User: The target is a DUF4286 domain-containing protein from unclassified Xanthomonadaceae, with this sequence: MVFYEVNLRIDADIATEYRLWLAEHIQEMLSVPGFVDAEVLEVIDPAAPADRVQLSVRYRVHGMAALQDYFEHRAAKMREAGMARFGGRFQAERRILQSTPLT

The starting design is an 89-residue minibinder: GKILDINILAGPREINGKKYYFTVQKIRELQDDGTINVYLHFKRFDTKEEMEEYIKELLKKYPVRVIYTEDGLKPYSENFNGDKFKKLN

In silico complex, binder last:
């Protein structure tokens, strides 16, 4: 199991519209083979600047092969959808995580 | 943290001509510092039976309220910051 984490900084004046779009977008992402579920959290500490909203979306994905297939075949279209709708009114930072035992 | 309650919207959705089932959960979790964290969880199921079994297991563990909908599970992101789910009965 791997985790695909998308950390979003969104202009506050579009955040309501962005959240509605994001909920639809997440459901489309979960139709991708190997994507299992997603969590969405808002960052509350450190507090976002007054003109921003900060969200974290974490997708659970079966394995690295499914995530690599997504990157190769689908990611460009999915990222373009947000860019076309909202332009530079948001920023995304992405990382890939896996479970690591500390013991 | 301790989960205080879960509100679930559950039902079908068609994506690219294929029918899926989704749960969207709004989860309230008490943190060790006494604050309440509110977050959303989205899950896809290929069949209604899988979705219903998942909900049944959650009902055994947590204080859960479920709203079933047939118009697709559009989460109400205006309720995202600890917001209320809208009922779609």
């Amino acid at each position: 199991m791997v985790f695909y984490e998308v950390n979003l900084r969104i202009d506050a004046d579009i955040a309501t519209e962005y959240r509605l779009w994001l909920a639809e977008h997440i459901q489309e992402m979960l139709s991708v083979p190997g994507f299992v579920d997603a969590e969405v959290l808002e960052v509350i500490d450190p507090a976002a600047p007054a003109d921003r909203v900060q969200l974290s979306v974490r997708y659970r994905v079966h394995g690295m092969a499914a995530l690599q297939d997504y990157f190769e075949h689908r990611a460009a279209k999915m990222r373009e959808a947000g860019m076309a709708r909202f332009g530079g009114r948001f920023q995304a930072e992405r990382r890939i995580l896996q479970s690591t035992p500390l013991t | 943290g301790k989960i205080l309650d879960i509100n679930i919207l559950a039902g079908p959705r068609e994506i690219n001509g294929k029918k899926y089932y989704f749960t969207v959960q709004k989860i309230r979790e008490l943190q060790d510092d006494g604050t309440i964290n509110v977050y959303l969880h989205f899950k896809r199921f290929d069949t209604k039976e899988e979705m219903e079994e998942y909900i049944k297991e959650l009902l055994k563990k947590y204080p859960v309220r479920v709203i079933y909908t047939e118009d697709g599970l559009k989460p109400y992101s205006e309720n995202f910051n600890g917001d209320k789910f809208k009922k779609l009965n």

Where does it sit?

Advisor: It lies across a target helix, roughly Leu20 to Ser31, and the neighbouring strand around Asp37 to Leu41. The binder's third strand pairs with that strand through the backbone of Leu40 and Phe42, while its Arg13, Ile15, Tyr20 and Phe22 meet the helix. Every structure and binding effect here is predicted by computation, not measured. Each trial alters the binder and is compared with the baseline, the best design up to that point.

User: What does p.Asn81Glu do?

Advisor: The ranking is essentially unchanged, so the baseline stays. Asn81, in the binder's second helix, only grazes target Arg19. Glutamate could in principle pair with that arginine, but it finds no lasting contact.

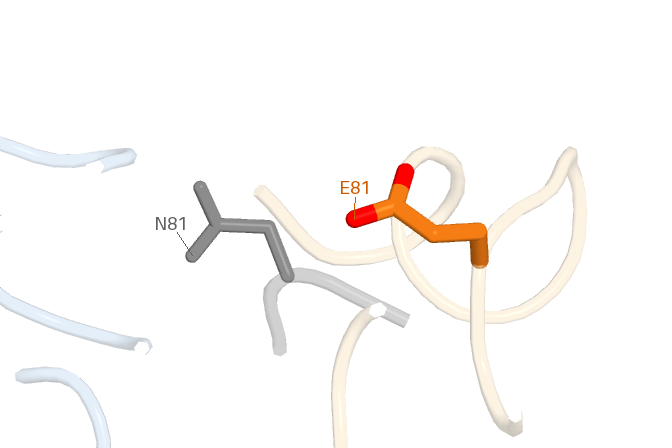
The p.Asn81Glu site, with the old binder laid onto the new pose and no target residue near enough to draw; close-ups show old side chains in gray, new ones in orange and target residues in blue. Dashes in these pictures mark polar contacts in a single prediction; the discussion ignores those that don't recur across predictions.

User: And p.Phe42Ser?

Advisor: It ranks far worse and is dropped. Phe42 rests its ring against target Ala23, Ile26 and Val40, and its backbone hydrogen-bonds to target Ala38. With serine, the binder cannot be placed reliably. A small polar side chain probably leaves this hydrophobic patch between helix and strand unfilled.

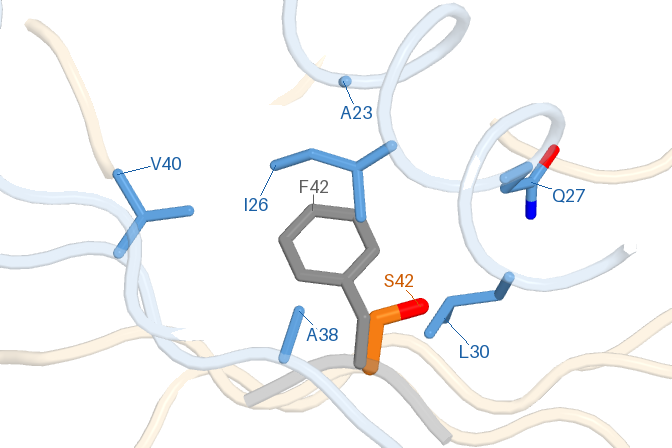
p.Phe42Ser beside target Ala23, Ile26, Ala38 and Val40.

User: How about p.Arg13His, p.Phe22His, p.Phe42Asn and p.Phe80Tyr together?

Advisor: This is a much poorer predicted binder and is discarded. No dependable pose emerges. In the baseline, Arg13 forms a salt bridge with target Glu24 and a hydrogen bond with Gln27, Phe22 lies against target Gln27 and Leu30, and Phe42 covers the hydrophobic patch. Phe80 has no stable contact. Much of the interface changes at once, so the blame cannot be divided.

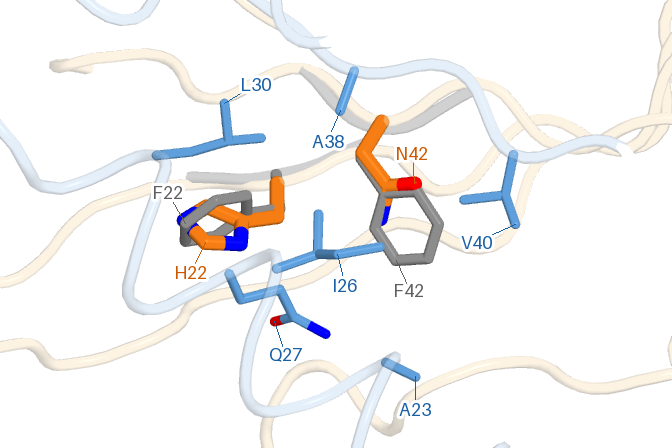
p.Phe42Asn and p.Phe22His, laid onto the earlier design's pose, with target Ala23, Ile26, Gln27, Leu30 and Val40.

User: What happens with p.Gly11Phe?

Advisor: The modelled interaction gets stronger, and this becomes the baseline. Gly11, in the first strand, has no side chain to offer, whereas phenylalanine reaches target Gln27. A ring can lie along a glutamine side chain, and that extra buried surface may explain the gain. Binder Leu73 also picks up target Ala23, while binder Ser77 leaves target Leu20.

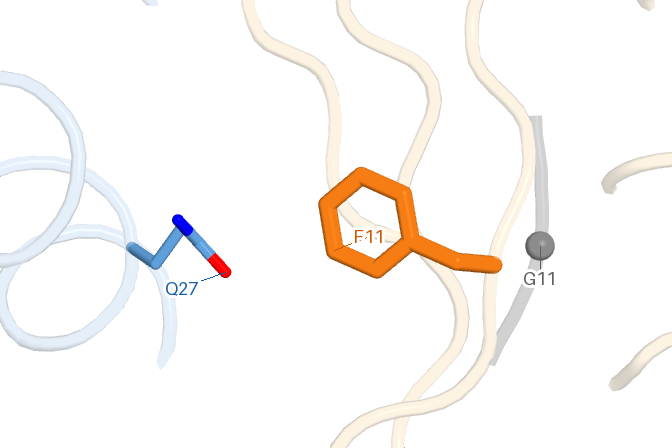
p.Gly11Phe with target Gln27.

User: What about p.Ile15Thr with p.Lys86Tyr?

Advisor: The pair ranks far worse and is not kept. Thr15 still touches target Ser31, as isoleucine does, and loop position 86 stays off the target. Binder Arg13 loses a hydrogen bond to the backbone of target Glu24, and binder Tyr20 leaves target Ser31, although binder Arg44 gains a bond to that serine's backbone. These shifts do not clearly explain so large a drop, and neither substitution is isolated.

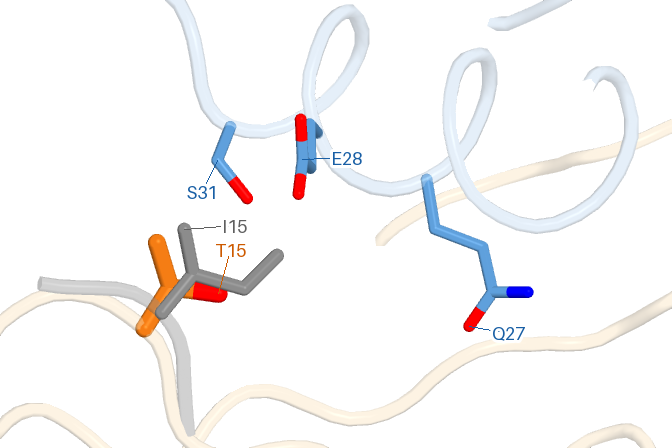
p.Ile15Thr with target Gln27, Glu28 and Ser31.

User: And p.Leu40Tyr?

Advisor: It ranks about level, so leucine stays. Either residue hydrogen-bonds to target Val40 backbone to backbone. That pairing uses no side-chain atoms, which may be why tyrosine is tolerated.

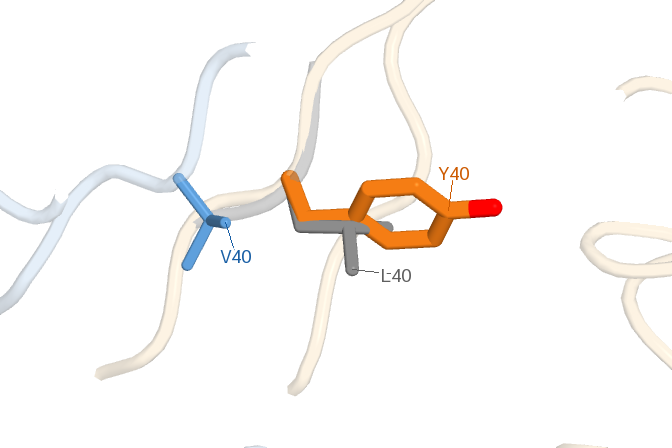
p.Leu40Tyr with target Val40.

User: How does p.Tyr20Asp fare?

Advisor: The modelled interaction holds steady, and the baseline stands. Tyr20, in the second strand, rests on target Ser31, which the shorter aspartate only brushes. Binder Ile15 also loses that serine, while binder Arg44 moves against it. Contacts at this end of the target helix appear adaptable.

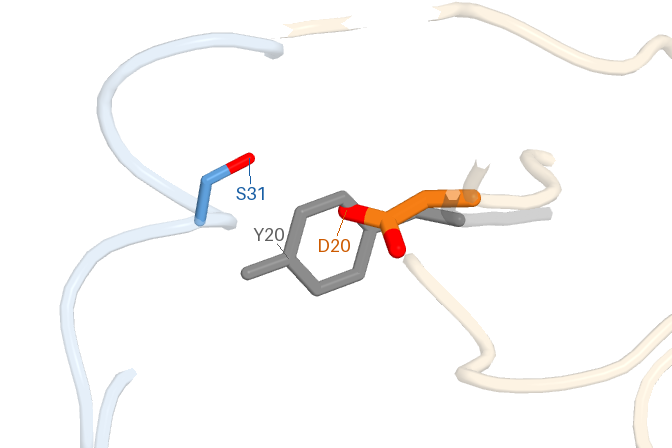
p.Tyr20Asp with target Ser31.

User: What does p.Phe42Asn do alone?

Advisor: It gives a far poorer predicted binder and is rejected. Asparagine keeps the backbone bond to target Ala38 and touches Ala38 and Ile26, but loses the ring's contacts with target Ala23 and Val40. New contacts from binder Leu73 and Tyr76, to target Glu24 and Ala23 respectively, do not compensate. Together with the serine result, this suggests that the patch needs a large nonpolar side chain as well as strand pairing.

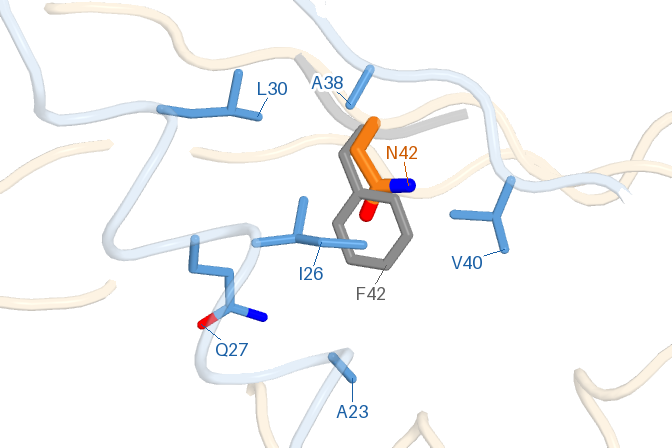
p.Phe42Asn beside target Ala23, Ile26, Ala38 and Val40.

User: And p.Ser77Ala?

Advisor: This ranks better and is carried forward. Ser77, in the second helix, has no persistent contact in the baseline. Alanine lightly touches target Leu20, and binder Phe80 now meets target Ala23. Alanine favors helices and suits nonpolar neighbours, so it may help this helix settle against the target.

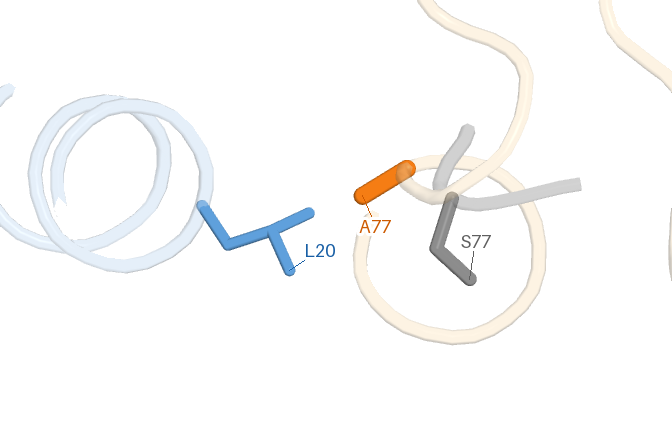
p.Ser77Ala with target Leu20.

User: What comes of p.Asn37Leu, p.Glu70Asp, p.Asp71Lys and p.Gly82Leu?

Advisor: The result is a better predicted binder, and all four enter the baseline. Where Gly82 makes no stable contact, leucine presses against target Leu20 and Ala23, while binder Phe80 gives up Ala23. Binder position 37 skims target Leu41 before and after, and loop positions 70 and 71 remain off the interface. The hydrophobic contact from Leu82 is a plausible contributor, but the credit belongs to the group.

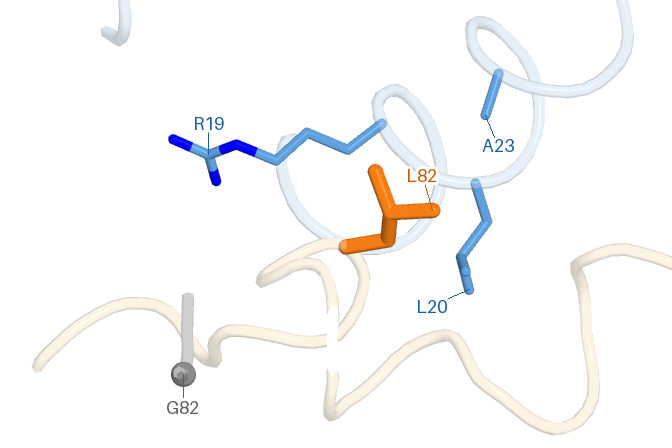
p.Gly82Leu, with the old binder laid onto the new pose, beside target Arg19, Leu20 and Ala23.

User: How about p.Leu40His?

Advisor: The modelled interaction gets weaker, so leucine remains. The backbone bond to target Val40 survives, but binder Leu82 loses target Ala23. Since tyrosine is tolerated on an earlier baseline, a ring as such is unlikely to be the problem. Histidine's greater polarity may suit this spot less well, though the contacts do not settle that.

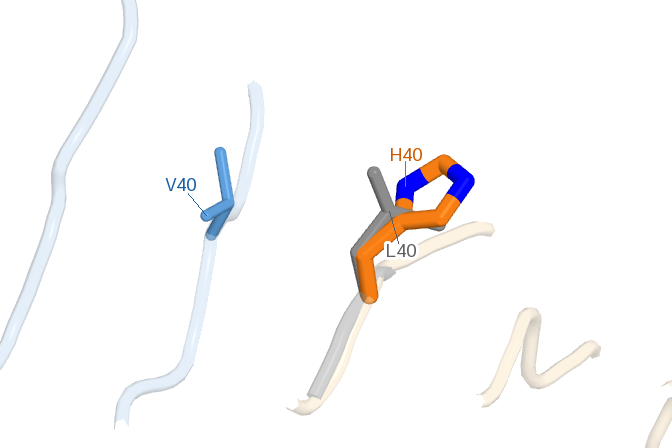
p.Leu40His with target Val40.

User: And p.Asn81Leu?

Advisor: The ranking barely moves, and the substitution is set aside. Leucine exchanges asparagine's faint contact with target Arg19 for packing against target Ala23, but binder Leu82 loses Ala23. The neighbours seem to trade a contact with no net benefit.

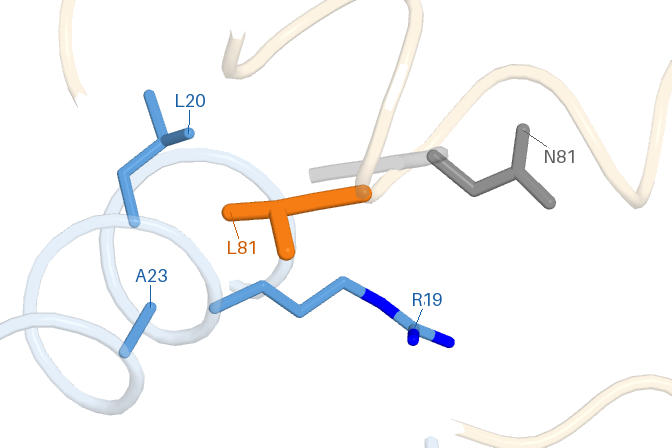
p.Asn81Leu with target Arg19, Leu20 and Ala23.

User: What about p.Asn7Glu, p.Lys18Arg, p.Tyr20Phe and p.Ile67Val?

Advisor: They leave a comparable predicted binder and are not adopted. Phe20 meets target Ser31 as tyrosine does, so the hydroxyl appears dispensable. The other strand positions make no sustained target contact. Binder Arg44 adds a hydrogen bond to the backbone of target Phe35, without evident benefit.

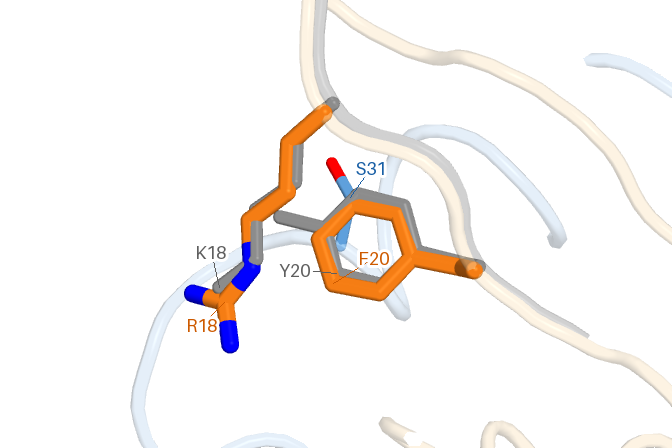
p.Tyr20Phe and p.Lys18Arg, with target Ser31.

User: What does p.Glu52Leu do?

Advisor: It ranks much the same, leaving the baseline in place. This position in the first helix is off the interface with either residue. Binder Lys84 comes near target Arg19, bringing like charges together, at no apparent cost.

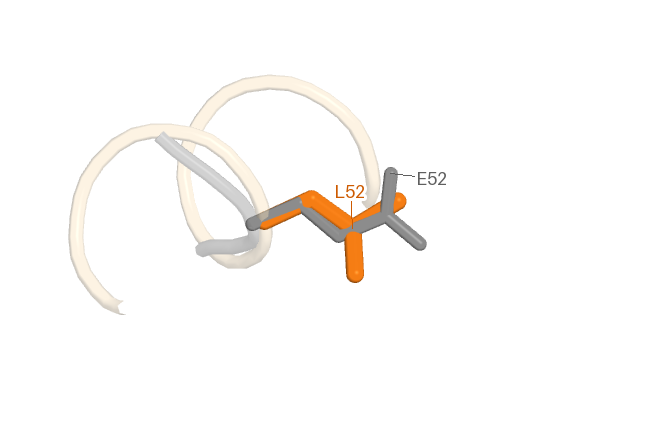
The p.Glu52Leu site, with no target residue near enough to draw.

User: And p.Glu78Lys?

Advisor: The modelled interaction is about as strong as before, so glutamate stays. Although position 78 is in the second helix, neither side chain engages the target, which probably explains why reversing the charge matters so little.

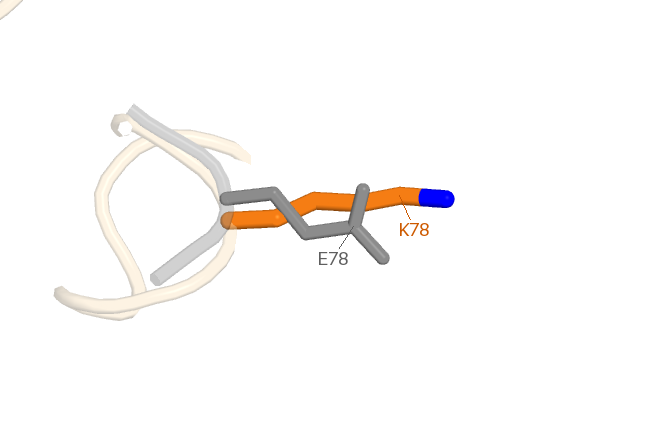
The p.Glu78Lys site, with no target residue within drawing range.

User: How do p.Leu9Ile, p.Val38Pro, p.Ala77Ser and p.Leu82Gly fare?

Advisor: Together they rank about even with the baseline, which is retained. Gly82 gives up leucine's contacts with target Leu20 and Ala23, Ser77 grazes target Leu20 as alanine does, and binder positions 9 and 38 stay clear of the target. Binder Leu40 gains packing against target Val40, perhaps offsetting the loss. So Ala77 and Leu82 are not indispensable in this combination.

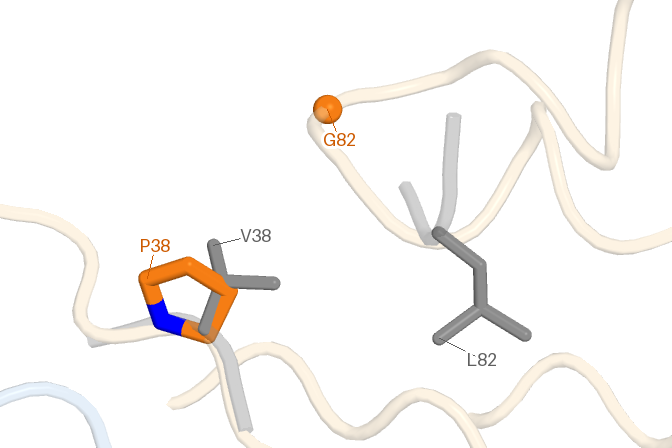
p.Leu82Gly and p.Val38Pro, with the old binder laid onto the new pose and no target residue near enough to draw.

User: What happens with p.Lys86Glu?

Advisor: There is no real change in rank, and lysine is kept. Its glancing contact with target Ala12 disappears, while binder Phe85 gains one with target Glu42. Both lie outside the main site and seem to count for little.

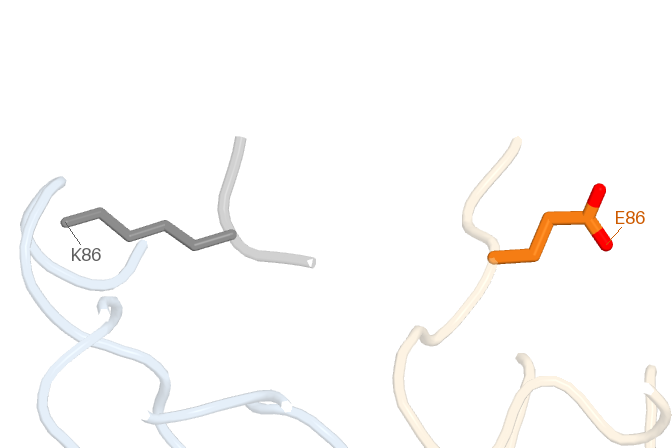
The p.Lys86Glu site, with the old binder laid onto the new pose and no target residue near enough to draw.

User: And p.Arg28Phe with p.Asn81Leu?

Advisor: The modelled interaction gets stronger, and both join the baseline. Leu81 replaces a slight contact with target Arg19 by packing against target Leu20 and Ala23. Binder Leu82 leaves Ala23 but gains target Thr16 and Arg19, so the leucines cover more of the helix. Position 28, in the second strand, has no steady contact with either residue. Because p.Asn81Leu alone is neutral on the same baseline, Phe28 may help indirectly, perhaps through the binder's own packing, but it is never tested alone.

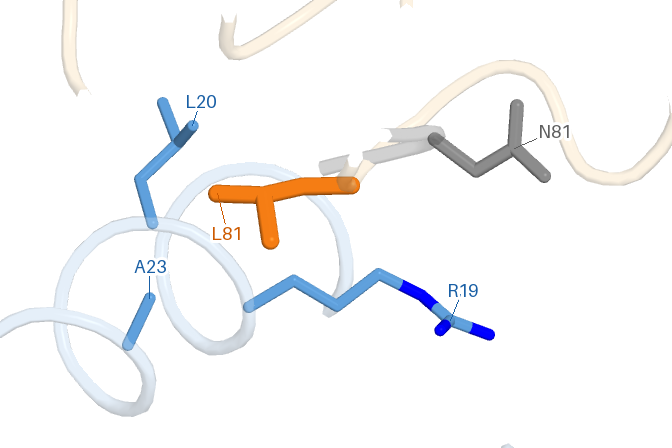
p.Asn81Leu with target Arg19, Leu20 and Ala23.

User: How about p.Leu37Phe?

Advisor: It is neither a better nor a poorer predicted binder, so leucine stays. Binder Leu37 rests on target Leu41, whereas phenylalanine reaches target Ile44, apparently swapping one hydrophobic contact for another. A new salt bridge between binder Lys84 and target Glu42 brings no net gain.

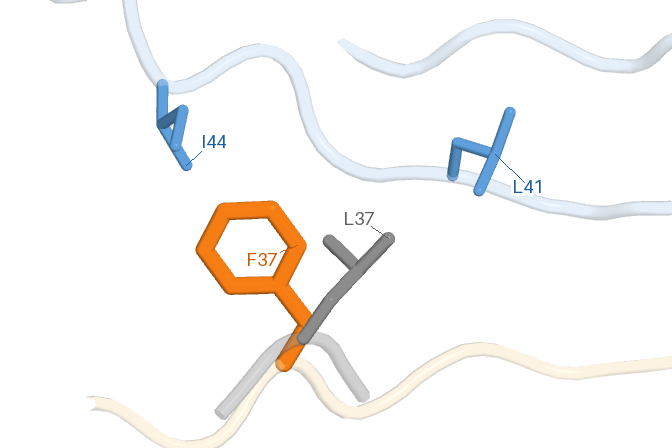
p.Leu37Phe with target Leu41 and Ile44.

User: Which design is best overall?

Advisor: The one carrying p.Gly11Phe, p.Arg28Phe, p.Asn37Leu, p.Glu70Asp, p.Asp71Lys, p.Ser77Ala, p.Asn81Leu and p.Gly82Leu. It ranks far better than the start, and its interface is predicted with confidence. Its sequence is: GKILDINILAFPREINGKKYYFTVQKIFELQDDGTILVYLHFKRFDTKEEMEEYIKELLKKYPVRVIYTDKGLKPYAENFLLDKFKKLN

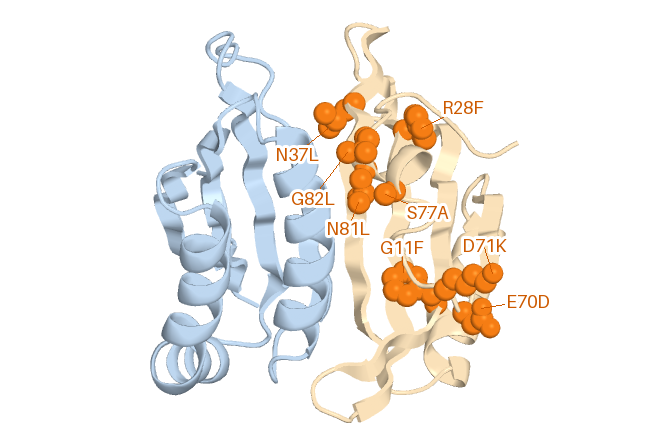
The whole final complex, with the target pale blue, the binder pale orange and side chains that differ from the start as orange spheres.

User: What does this target want from a binder?

Advisor: The predictions favor a strand that pairs with target Ala38 and Val40, carrying a large hydrophobic side chain at binder position 42 to cover target Ala23, Ile26 and Val40. Leucine or tyrosine suits binder position 40. Alongside, the best design places Leu37 and Tyr39 against target Leu41, and His41 and Lys43 against target Asp37.

On the target helix, they favor aromatic packing around Gln27, supplied by binder Phe11 and Phe22. Binder Arg13 complements target Glu24 and Glu28, and binder Arg44 bonds to the backbone of target Leu30, though neither is tested alone. Nonpolar residues at binder positions 77, 81 and 82 suit the surface around target Leu20 and Ala23, with benefits that depend on context; the gain with Leu81 appears only alongside Phe28.

Binder position 20 is permissive, and charge changes away from the site achieve little. The predictions argue against histidine at position 40, against combining Thr15 with Tyr86 and, most clearly, against a small polar residue in place of Phe42.